# Nanobody edits against a DUF2147 domain-containing protein from Gammaproteobacteria

Target: MRIIIVSTLLLSLTALAENSKDPSGLWNTFGNDGTLKSSVNVSVDNNQLFGIVNNLYNTTENNPVCLKCEGSLKGKPVLGMQVINGLRLKDDVWQKGTLLDPESGNTYKGKVWVDGDILYVRGYIGFVYQTQIWQRATTMP

Starting nanobody (both chains are numbered sequentially): QVQLQESGGGLVQPGGSLRLSCAASGTDFSRNVMGWYRQAPGKERELVASIFAGDVTKYAESVEGRFTISRDNVKNTLYLQMNSLKPEDTAMYYCRDLNTQSWGQGTQVTVSS

In silico complex, binder last:
């Protein structure tokens, strides 16, 4: 009489733990009035964090552009624009790179960290900062 | 379809308290950003409080310290505890799923002596 118990569940446990600390994926951004503004596709490549505008919501304009951006970004489409630029992981915080705000055209030194379904996105001018909260997207058009 | 139904509004004296509820269906309630808005007569609708995953909350400055947003993910119900109510809190209060941008129908809160 043989009972064969195959334990194949070990792989599923590692996948769950990886999601809670992984900044990769689609993130929703909200205006101060709670309006869903955009989604951003966040990825890690060569130990650097990048974010690219994936979608824009609640806009009447067809293909909005960054009118206030400087240099080569001035007048470029916001859709597909890179808004997280080359942050590197140090002490559980992505840093040593820049954030772009397409509405103001401003670039900031950035710190980014993940806590499950929350992405904290902090931009600096000198020692003064503001932190945005981005929410991991579940299913978005 | 997302459906949101507010309740708990009513008439209350200044300094009183009310608790608003919003029953939600058709939404990924535990993972979505939920919010309470209000609209006073003749004014624009304003965000009062929002709650993110992990129960991270944000409040309008006018209500911070007096109002508390919370939720019960088992019952799919959003709450707004409103304490120390003032006449300027008089408004129609709306529940909103900020991911889907869906609105409830509203519940009236009137703060009057």
């Amino acid at each position: 009489m043989r009972i064969i118990i195959v334990s194949t569940l070990l792989l599923s446990l590692t996948a769950l733990a990886e999601n809670s600390k992984d900044p990769s994926g689609l993130w929703n951004t909200f205006g101060n009035d709670g309006t869903l503004k955009s989604s951003v596709n966040v990825s890690v490549d060569n130990n650097q964090l990048f974010g690219i505008v994936n979608n824009l919501y609640n806009t009447t304009e067809n293909n909005p552009v960054c009118l206030k951006c400087e240099g080569s970004l001035k007048g470029k489409p916001v859709l597909g624009m890179q808004v997280i630029n080359g942050l590197r992981l140090k002490d559980d915080v992505w840093q040593k790179g820049t954030l772009l705000d397409p509405e103001s055209g401003n670039t900031y030194k950035g710190k980014v960290w993940v806590d499950g379904d929350i992405l904290y996105v902090r931009g600096y001018i000198g020692f003064v900062y503001q932190t945005q909260i981005w929410q991991r997207a579940t299913t978005m058009p | 379809q997302v459906q949101l139904q507010e309740s708990g509004g009513g008439l209350v004296q200044p300094g009183g308290s009310l608790r608003l509820s919003c029953a939600a269906s058709g939404t990924d309630f535990s993972r979505n950003v939920m919010g309470w808005y209000r609209q006073a007569p003749g004014k624009e609708r304003e965000l009062v409080a929002s709650i993110f995953a992990g129960d991270v909350t944000k409040y309008a400055e006018s209500v911070e310290g007096r109002f508390t947003i919370s939720r019960d993910n088992v019952k799919n119900t959003l709450y707004l505890q409103m304490n120390s109510l003032k006449p300027e809190d008089t408004a129609m209060y709306y529940c909103r799923d900020l991911n889907t941008q869906s609105w409830g129908q509203g519940t009236q809160v009137t703060v009057s002596s």

All structures and outcomes here come from computation, and none has been measured experimentally.

## p.Asn99Gln

Against the target, the p.Asn99Gln variant is predicted to perform better than the starting design. In the binder's CDR3, Asn99 only grazes target Asn28, Phe30, Leu36 and Gln135. Glutamine keeps the amide, adds a methylene and also brushes target Arg136 and Thr138. The extra reach may help, though all these contacts are faint. The edit is carried forward.

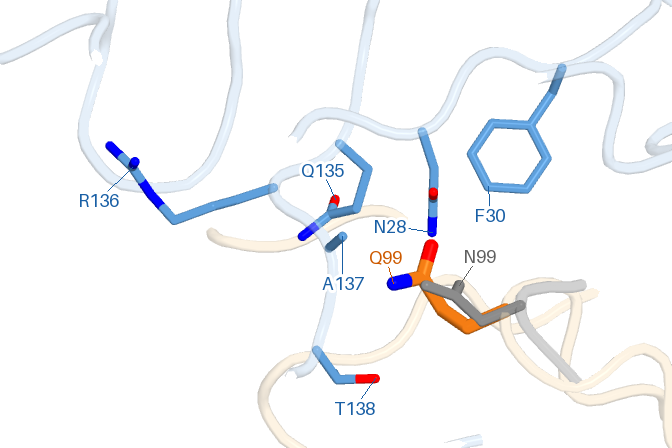
Close-up of p.Asn99Gln, with the old side chain gray, the new one orange, and target Asn28, Phe30, Gln135, Arg136, Ala137 and Thr138 blue. Only one of the repeated predictions is pictured each time, with dashes for its possible hydrogen bonds; the description keeps to bonds found in a majority of the models.

## p.Phe52Ile

In terms of predicted binding, p.Phe52Ile is a large step backward from the best design so far. The binder's Phe52, in CDR2, rests against a hydrophobic patch formed by target strand residues Phe30, Ile118 and Ile133. With isoleucine, the complex cannot be modelled reliably. A smaller, branched side chain probably cannot cover the patch as a flat ring does, so Phe52 stays.

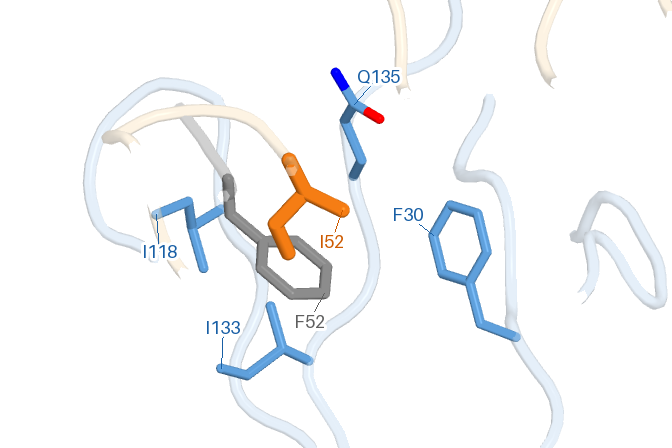
Close-up of p.Phe52Ile with target Phe30, Ile118, Ile133 and Gln135.

## p.Val33Ile

The p.Val33Ile variant shows a large loss in computed affinity. Val33, in the binder's CDR1, sits against target Phe30 and Gln135. Isoleucine adds just one carbon, yet no dependable binding position emerges. This suggests a snug fit with little spare room, and valine is retained.

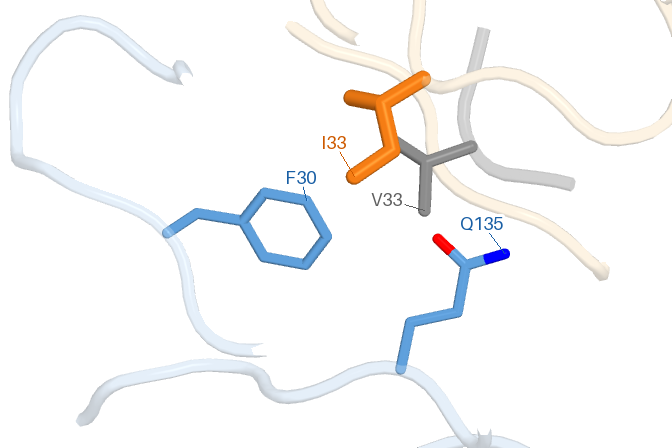
Close-up of p.Val33Ile with target Phe30 and Gln135.

## p.Arg31Glu and p.Lys58Arg

Together, p.Arg31Glu and p.Lys58Arg give a far worse predicted binder. The binder's Arg31 (CDR1) forms a salt bridge with target Asp117 and a backbone hydrogen bond to target Gln135, while its Lys58 (CDR2) only skims target Ile133. The variant's placement is uncertain. Putting a negative charge near Asp117 is a plausible cause, but the two edits cannot be separated. Neither is kept.

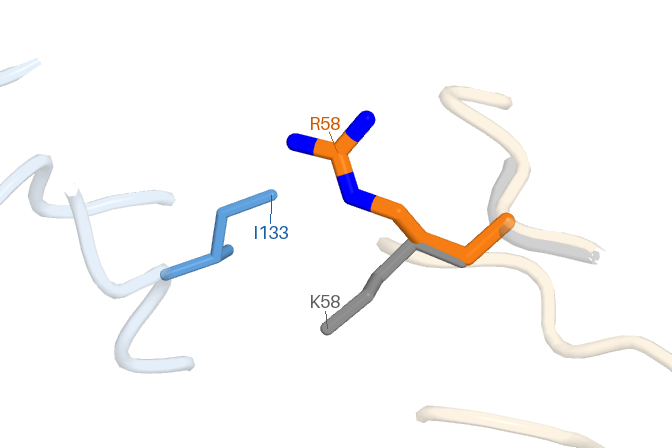
Close-up of p.Lys58Arg with target Ile133, the variant overlaid on the earlier design's pose.

## p.Phe52Val

Predicted affinity for the p.Phe52Val variant goes down sharply. The binder gives up the ring that spans target Phe30, Ile118 and Ile133, and no trustworthy complex results. Valine is smaller still than isoleucine, reinforcing the idea that being hydrophobic is not enough here. The edit is dropped.

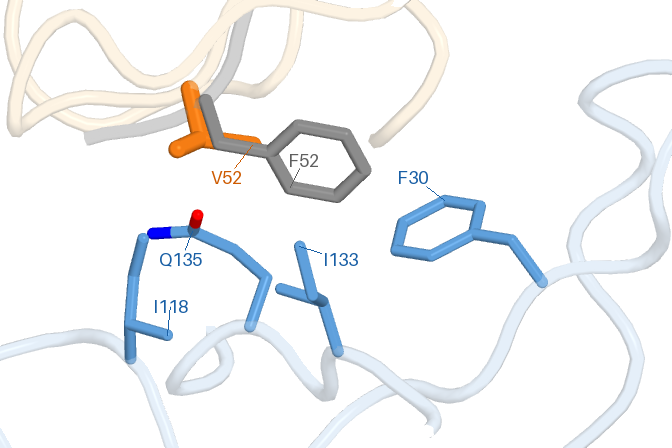
Close-up of p.Phe52Val with target Phe30, Ile118, Ile133 and Gln135, the variant overlaid on the earlier design's pose.

## p.Ala53Pro

The p.Ala53Pro variant is expected to bind much less tightly than the best design so far. The backbone of binder Ala53, in CDR2, hydrogen-bonds to target Gln135. With proline, the binding geometry is unresolved. Proline adds bulk, restricts the backbone and lacks an amide hydrogen, any of which could upset such a close approach. Alanine stays.

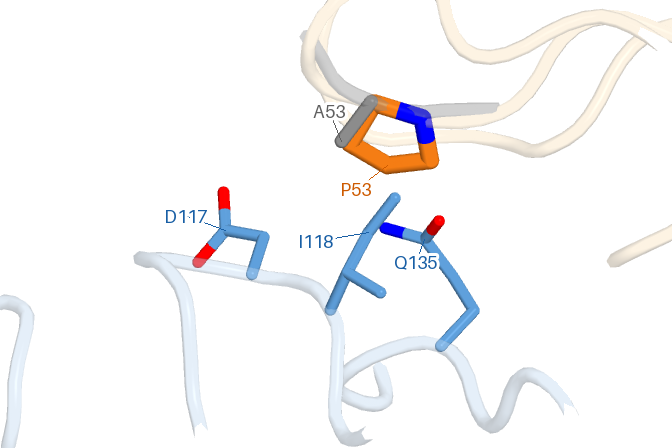
Close-up of p.Ala53Pro with target Asp117, Ile118 and Gln135, the variant overlaid on the earlier design's pose.

## p.Arg31Lys and p.Arg96Gly

With p.Arg31Lys and p.Arg96Gly, the nanobody is predicted to perform worse than the best design so far. Binder Lys31 keeps the backbone hydrogen bond to target Gln135 but, despite its positive charge, loses the salt bridge to Asp117. In CDR3, Arg96 lightly touches target Gly34, whereas Gly96 makes no lasting contact. A new hydrogen bond from binder Gln99 to target Asn28 evidently does not compensate. Either edit could be responsible, and both are discarded.

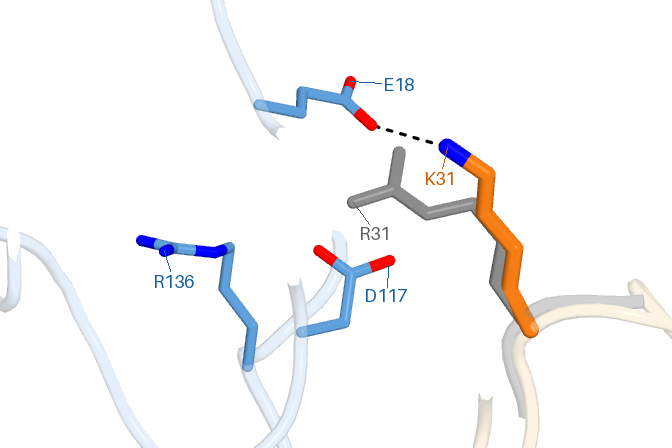
Close-up of p.Arg31Lys with target Glu18, Asp117 and Arg136.

## p.Val33Ile and p.Thr100Tyr

For modelled binding, p.Val33Ile with p.Thr100Tyr is a major setback. Binder Val33 normally meets target Phe30 and Gln135, while Thr100 in CDR3 has no persistent target contact. The variant cannot be placed with confidence. Since p.Val33Ile does this alone, we learn only that the tyrosine does not rescue it. Neither edit is adopted.

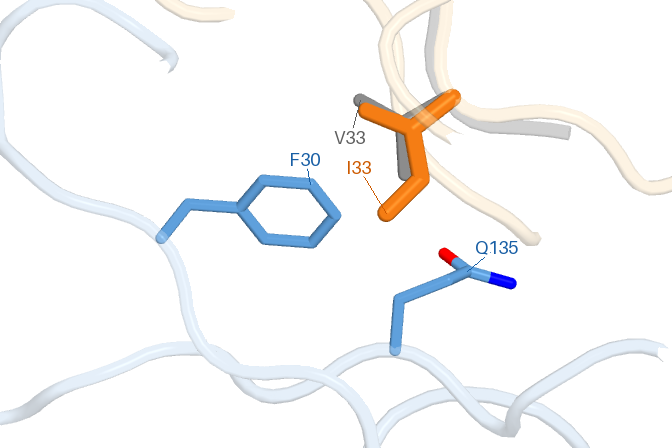
Close-up of p.Val33Ile with target Phe30 and Gln135, the variant overlaid on the earlier design's pose.

## p.Val33Ile and p.Leu98Tyr

The design combining p.Val33Ile and p.Leu98Tyr shows a steep loss in predicted affinity. Binder Leu98, in CDR3, lies against target Phe30 and Gly34, so both edits enlarge side chains touching Phe30. No reliable complex is found. Crowding is possible, but p.Val33Ile is enough to account for the result, leaving the tyrosine's effect unknown. Both are set aside.

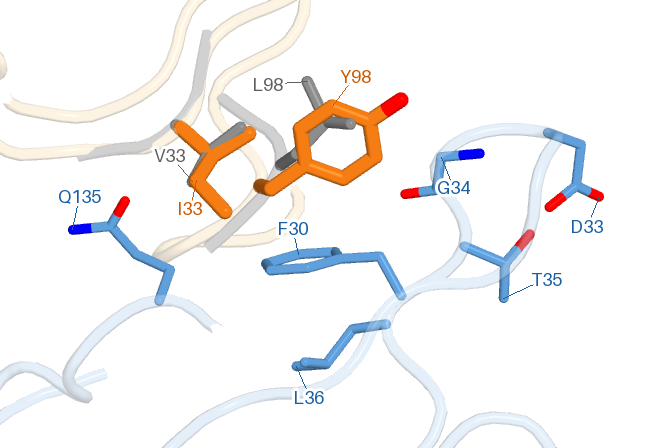
Close-up of p.Leu98Tyr and p.Val33Ile with target Phe30, Asp33, Gly34, Thr35, Leu36 and Gln135, the variant overlaid on the earlier design's pose.

## p.Ala53Tyr

The p.Ala53Tyr edit makes a much worse binder in the predictions. In place of alanine's backbone hydrogen bond to target Gln135, there is no dependable interface to inspect. Tyrosine has an ordinary backbone, so taken with the proline result, this suggests that binder position 53 needs to stay small. Ala53 remains.

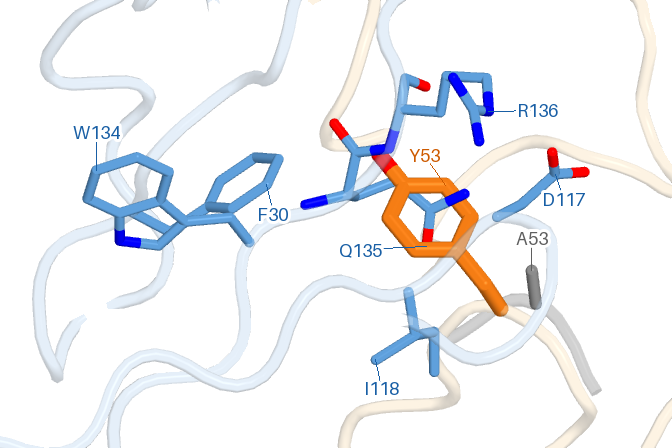
Close-up of p.Ala53Tyr with target Phe30, Asp117, Ile118, Trp134, Gln135 and Arg136, the variant overlaid on the earlier design's pose.

## p.Arg31Lys and p.Ala53Pro

With p.Arg31Lys and p.Ala53Pro, predicted affinity falls a long way. Both binder positions make backbone hydrogen bonds to target Gln135, and Arg31 also pairs with target Asp117. The variant has no well-defined binding position. Proline alone has the same effect, so this says little about lysine. Neither edit is kept.

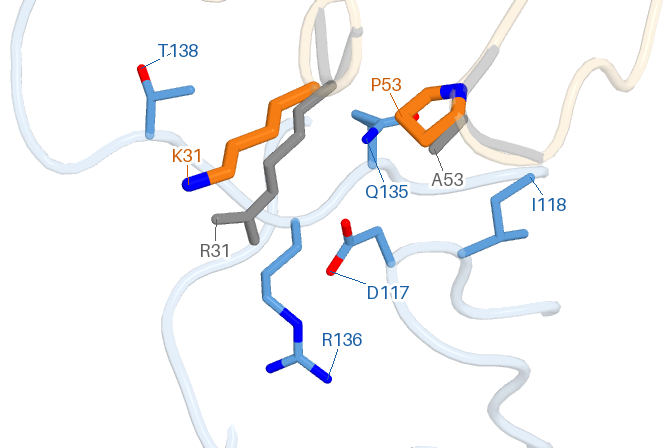
Close-up of p.Ala53Pro and p.Arg31Lys with target Asp117, Ile118, Gln135, Arg136 and Thr138, the variant overlaid on the earlier design's pose.

## p.Asn32Thr and p.Val33Glu

The variant carrying p.Asn32Thr and p.Val33Glu is expected to bind far less tightly than the best design so far. In CDR1, binder Asn32 only brushes target Thr138, while Val33 nestles against target Phe30 and Gln135. The new complex is too uncertain to interpret. A longer, charged side chain probably suits that snug, partly hydrophobic spot poorly, although the threonine may contribute. Both edits are dropped.

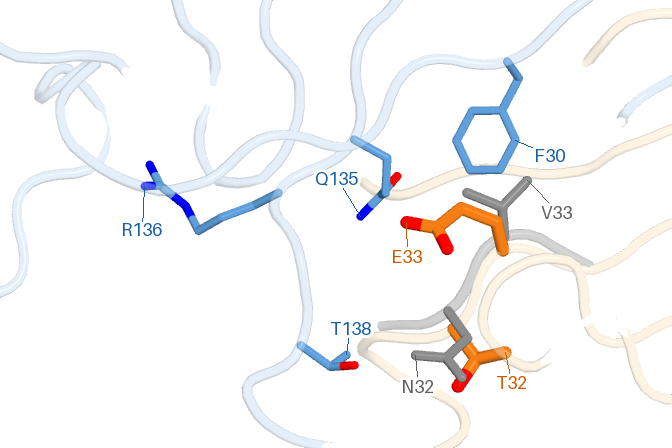
Close-up of p.Val33Glu and p.Asn32Thr with target Phe30, Gln135, Arg136 and Thr138, the variant overlaid on the earlier design's pose.

## p.Phe52Tyr and p.Leu98Ala

Against the target, p.Phe52Tyr with p.Leu98Ala is predicted to outperform the best design so far. Binder Tyr52 keeps an aromatic ring on target Phe30 and Ile133 but loses Ile118. Binder Ala98 still contacts target Phe30 but no longer Gly34.

Elsewhere, binder Arg96 gains a hydrogen bond to target Thr35, Ala53 settles against target Gln135, and Gln99 against target Phe30, while binder Gln101 leaves target Leu36. A smaller residue at 98 may let CDR3 reseat, but neither edit can be credited alone. Both join p.Asn99Gln.

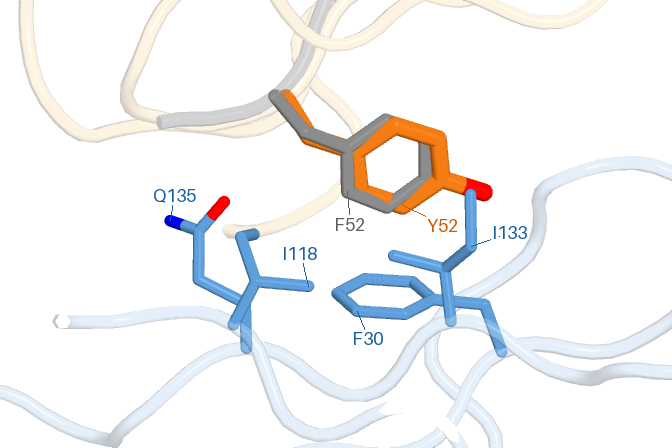
Close-up of p.Phe52Tyr with target Phe30, Ile118, Ile133 and Gln135.

## p.Gln101Thr

In terms of predicted binding, p.Gln101Thr is an improvement over the best design so far. In CDR3, binder Gln101 hydrogen-bonds to target Asn58, whereas the shorter threonine simply leans against it. Two hydrogen bonds appear nearby: binder Arg96 to the backbone of target Asp33, and binder Ala98 to target Leu36, backbone to backbone. Binder Gln99 loses its close contact with target Phe30. The benefit may therefore be indirect, through a better fit of CDR3 along this target loop. The edit is carried forward.

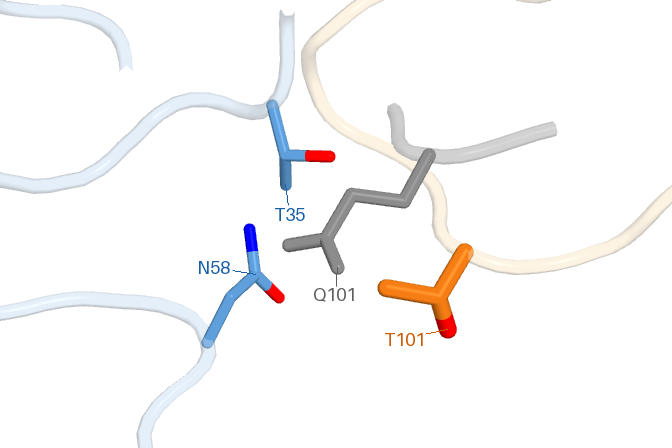
Close-up of p.Gln101Thr with target Thr35 and Asn58, the old binder overlaid on the new pose.

## p.Tyr52Leu

The p.Tyr52Leu variant suffers a large loss in computed affinity. Binder Tyr52 covers target Phe30 and Ile133, and with leucine no convincing complex forms. Isoleucine, valine and leucine all behave this way, which points to a need for an aromatic ring. Tyrosine stays.

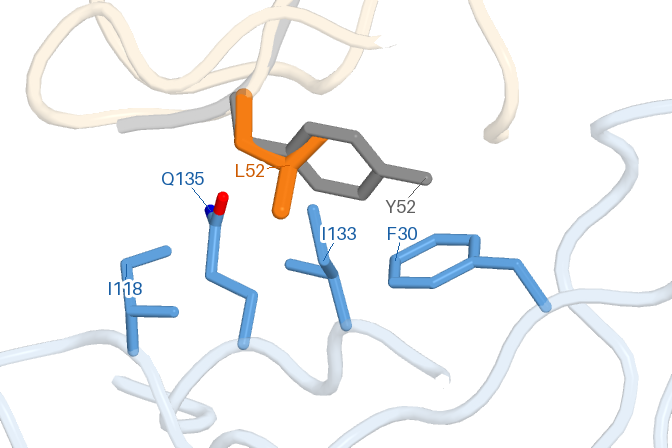
Close-up of p.Tyr52Leu with target Phe30, Ile118, Ile133 and Gln135, the variant overlaid on the earlier design's pose.

## p.Arg96Leu

The p.Arg96Leu edit yields a far worse predicted binder. Binder Arg96 hydrogen-bonds to target Thr35 and the backbone of target Asp33. Leucine's side chain can make neither bond and only grazes Thr35. The backbone bond between binder Ala98 and target Leu36 also disappears, suggesting that arginine helps hold CDR3 against this loop. Arg96 is retained.

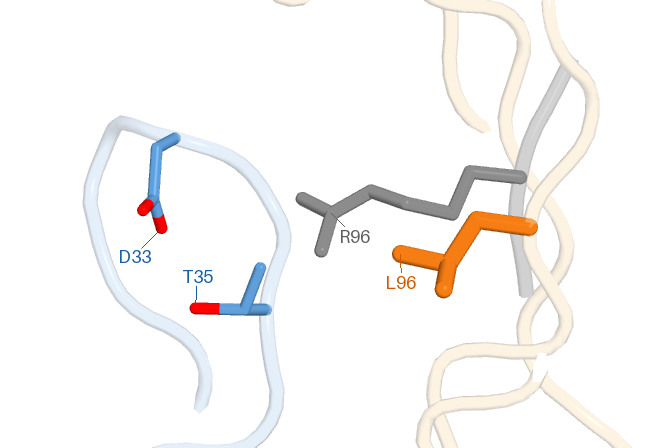
Close-up of p.Arg96Leu with target Asp33 and Thr35.

## p.Arg31Thr

Predicted affinity for the p.Arg31Thr variant goes down. In the best design so far, binder Arg31 forms the salt bridge with target Asp117, hydrogen-bonds to the backbone of target Arg136 and lies against target Thr138. Threonine keeps only the bond from its own backbone to target Gln135, presumably because it lacks the reach and charge for the rest. The edit is not adopted.

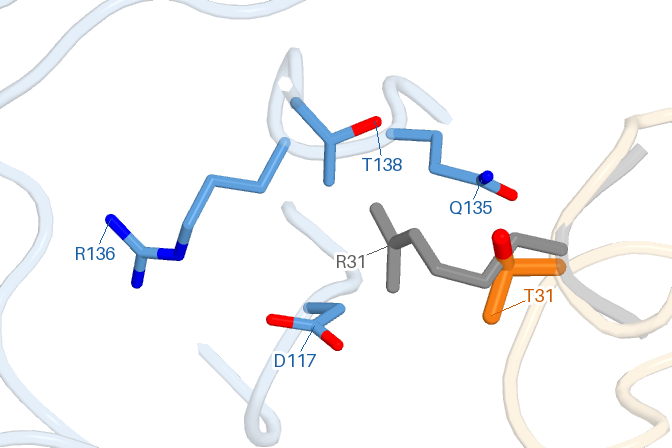
Close-up of p.Arg31Thr with target Asp117, Gln135, Arg136 and Thr138.

## p.Arg31Phe

The p.Arg31Phe variant is expected to bind less tightly than the best design so far. Like threonine, binder Phe31 preserves the backbone hydrogen bond to target Gln135 but loses the contacts with Asp117, Arg136 and Thr138. Bulk apparently cannot replace arginine's charged, hydrogen-bonding guanidinium group, so Arg31 stays.

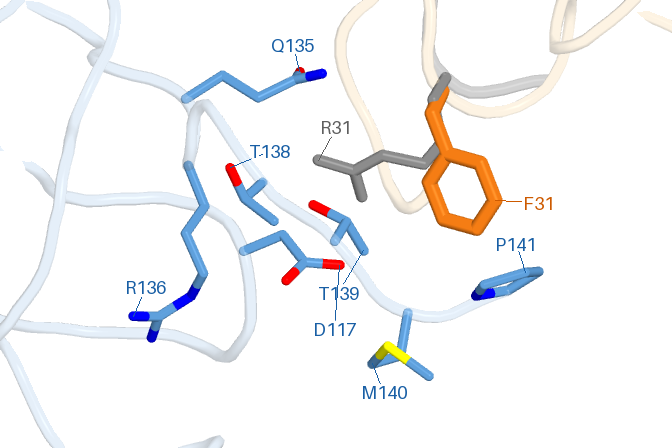
Close-up of p.Arg31Phe with target Asp117, Gln135, Arg136, Thr138, Thr139, Met140 and Pro141.

## The final design and what the target wants

The best design overall carries p.Phe52Tyr, p.Leu98Ala, p.Asn99Gln and p.Gln101Thr. It is predicted to bind far better than the starting nanobody, with a confidently modelled interface.

Final sequence: QVQLQESGGGLVQPGGSLRLSCAASGTDFSRNVMGWYRQAPGKERELVASIYAGDVTKYAESVEGRFTISRDNVKNTLYLQMNSLKPEDTAMYYCRDAQTTSWGQGTQVTVSS

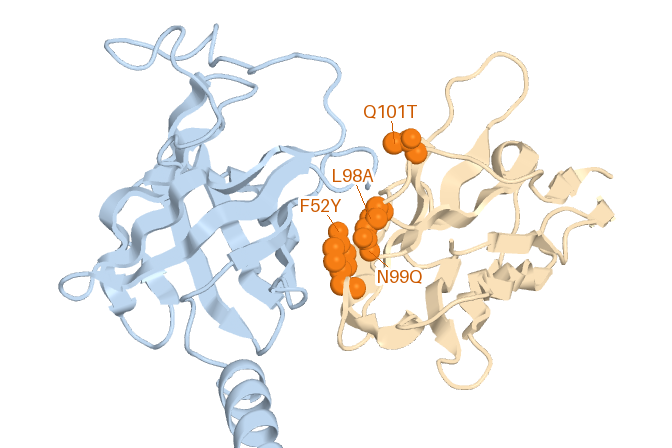
The whole final complex, with the target pale blue, the binder pale orange and the side chains that differ from the start as orange spheres.

On the target's strands, the predictions favor an aromatic ring at binder position 52, covering target Phe30 and Ile133. Beside it they favor compact residues: binder Val33 against target Phe30, and binder Ala53 with its backbone bonded to target Gln135.

At the target's loops, they favor arginine at binder position 31, to pair with target Asp117, and at 96, to hydrogen-bond to target Asp33 and Thr35. The binder's framework Tyr37 also bonds to the Asp33 backbone, though it is never varied. In CDR3, the predictions prefer Gln99 to asparagine and Thr101 to glutamine. Binder Ala98 fits against target Phe30 and Leu36, but its support comes only in combination with Tyr52.

The predictions argue against aliphatic side chains at binder position 52, larger residues at 33 or 53, and replacing either of those two arginines.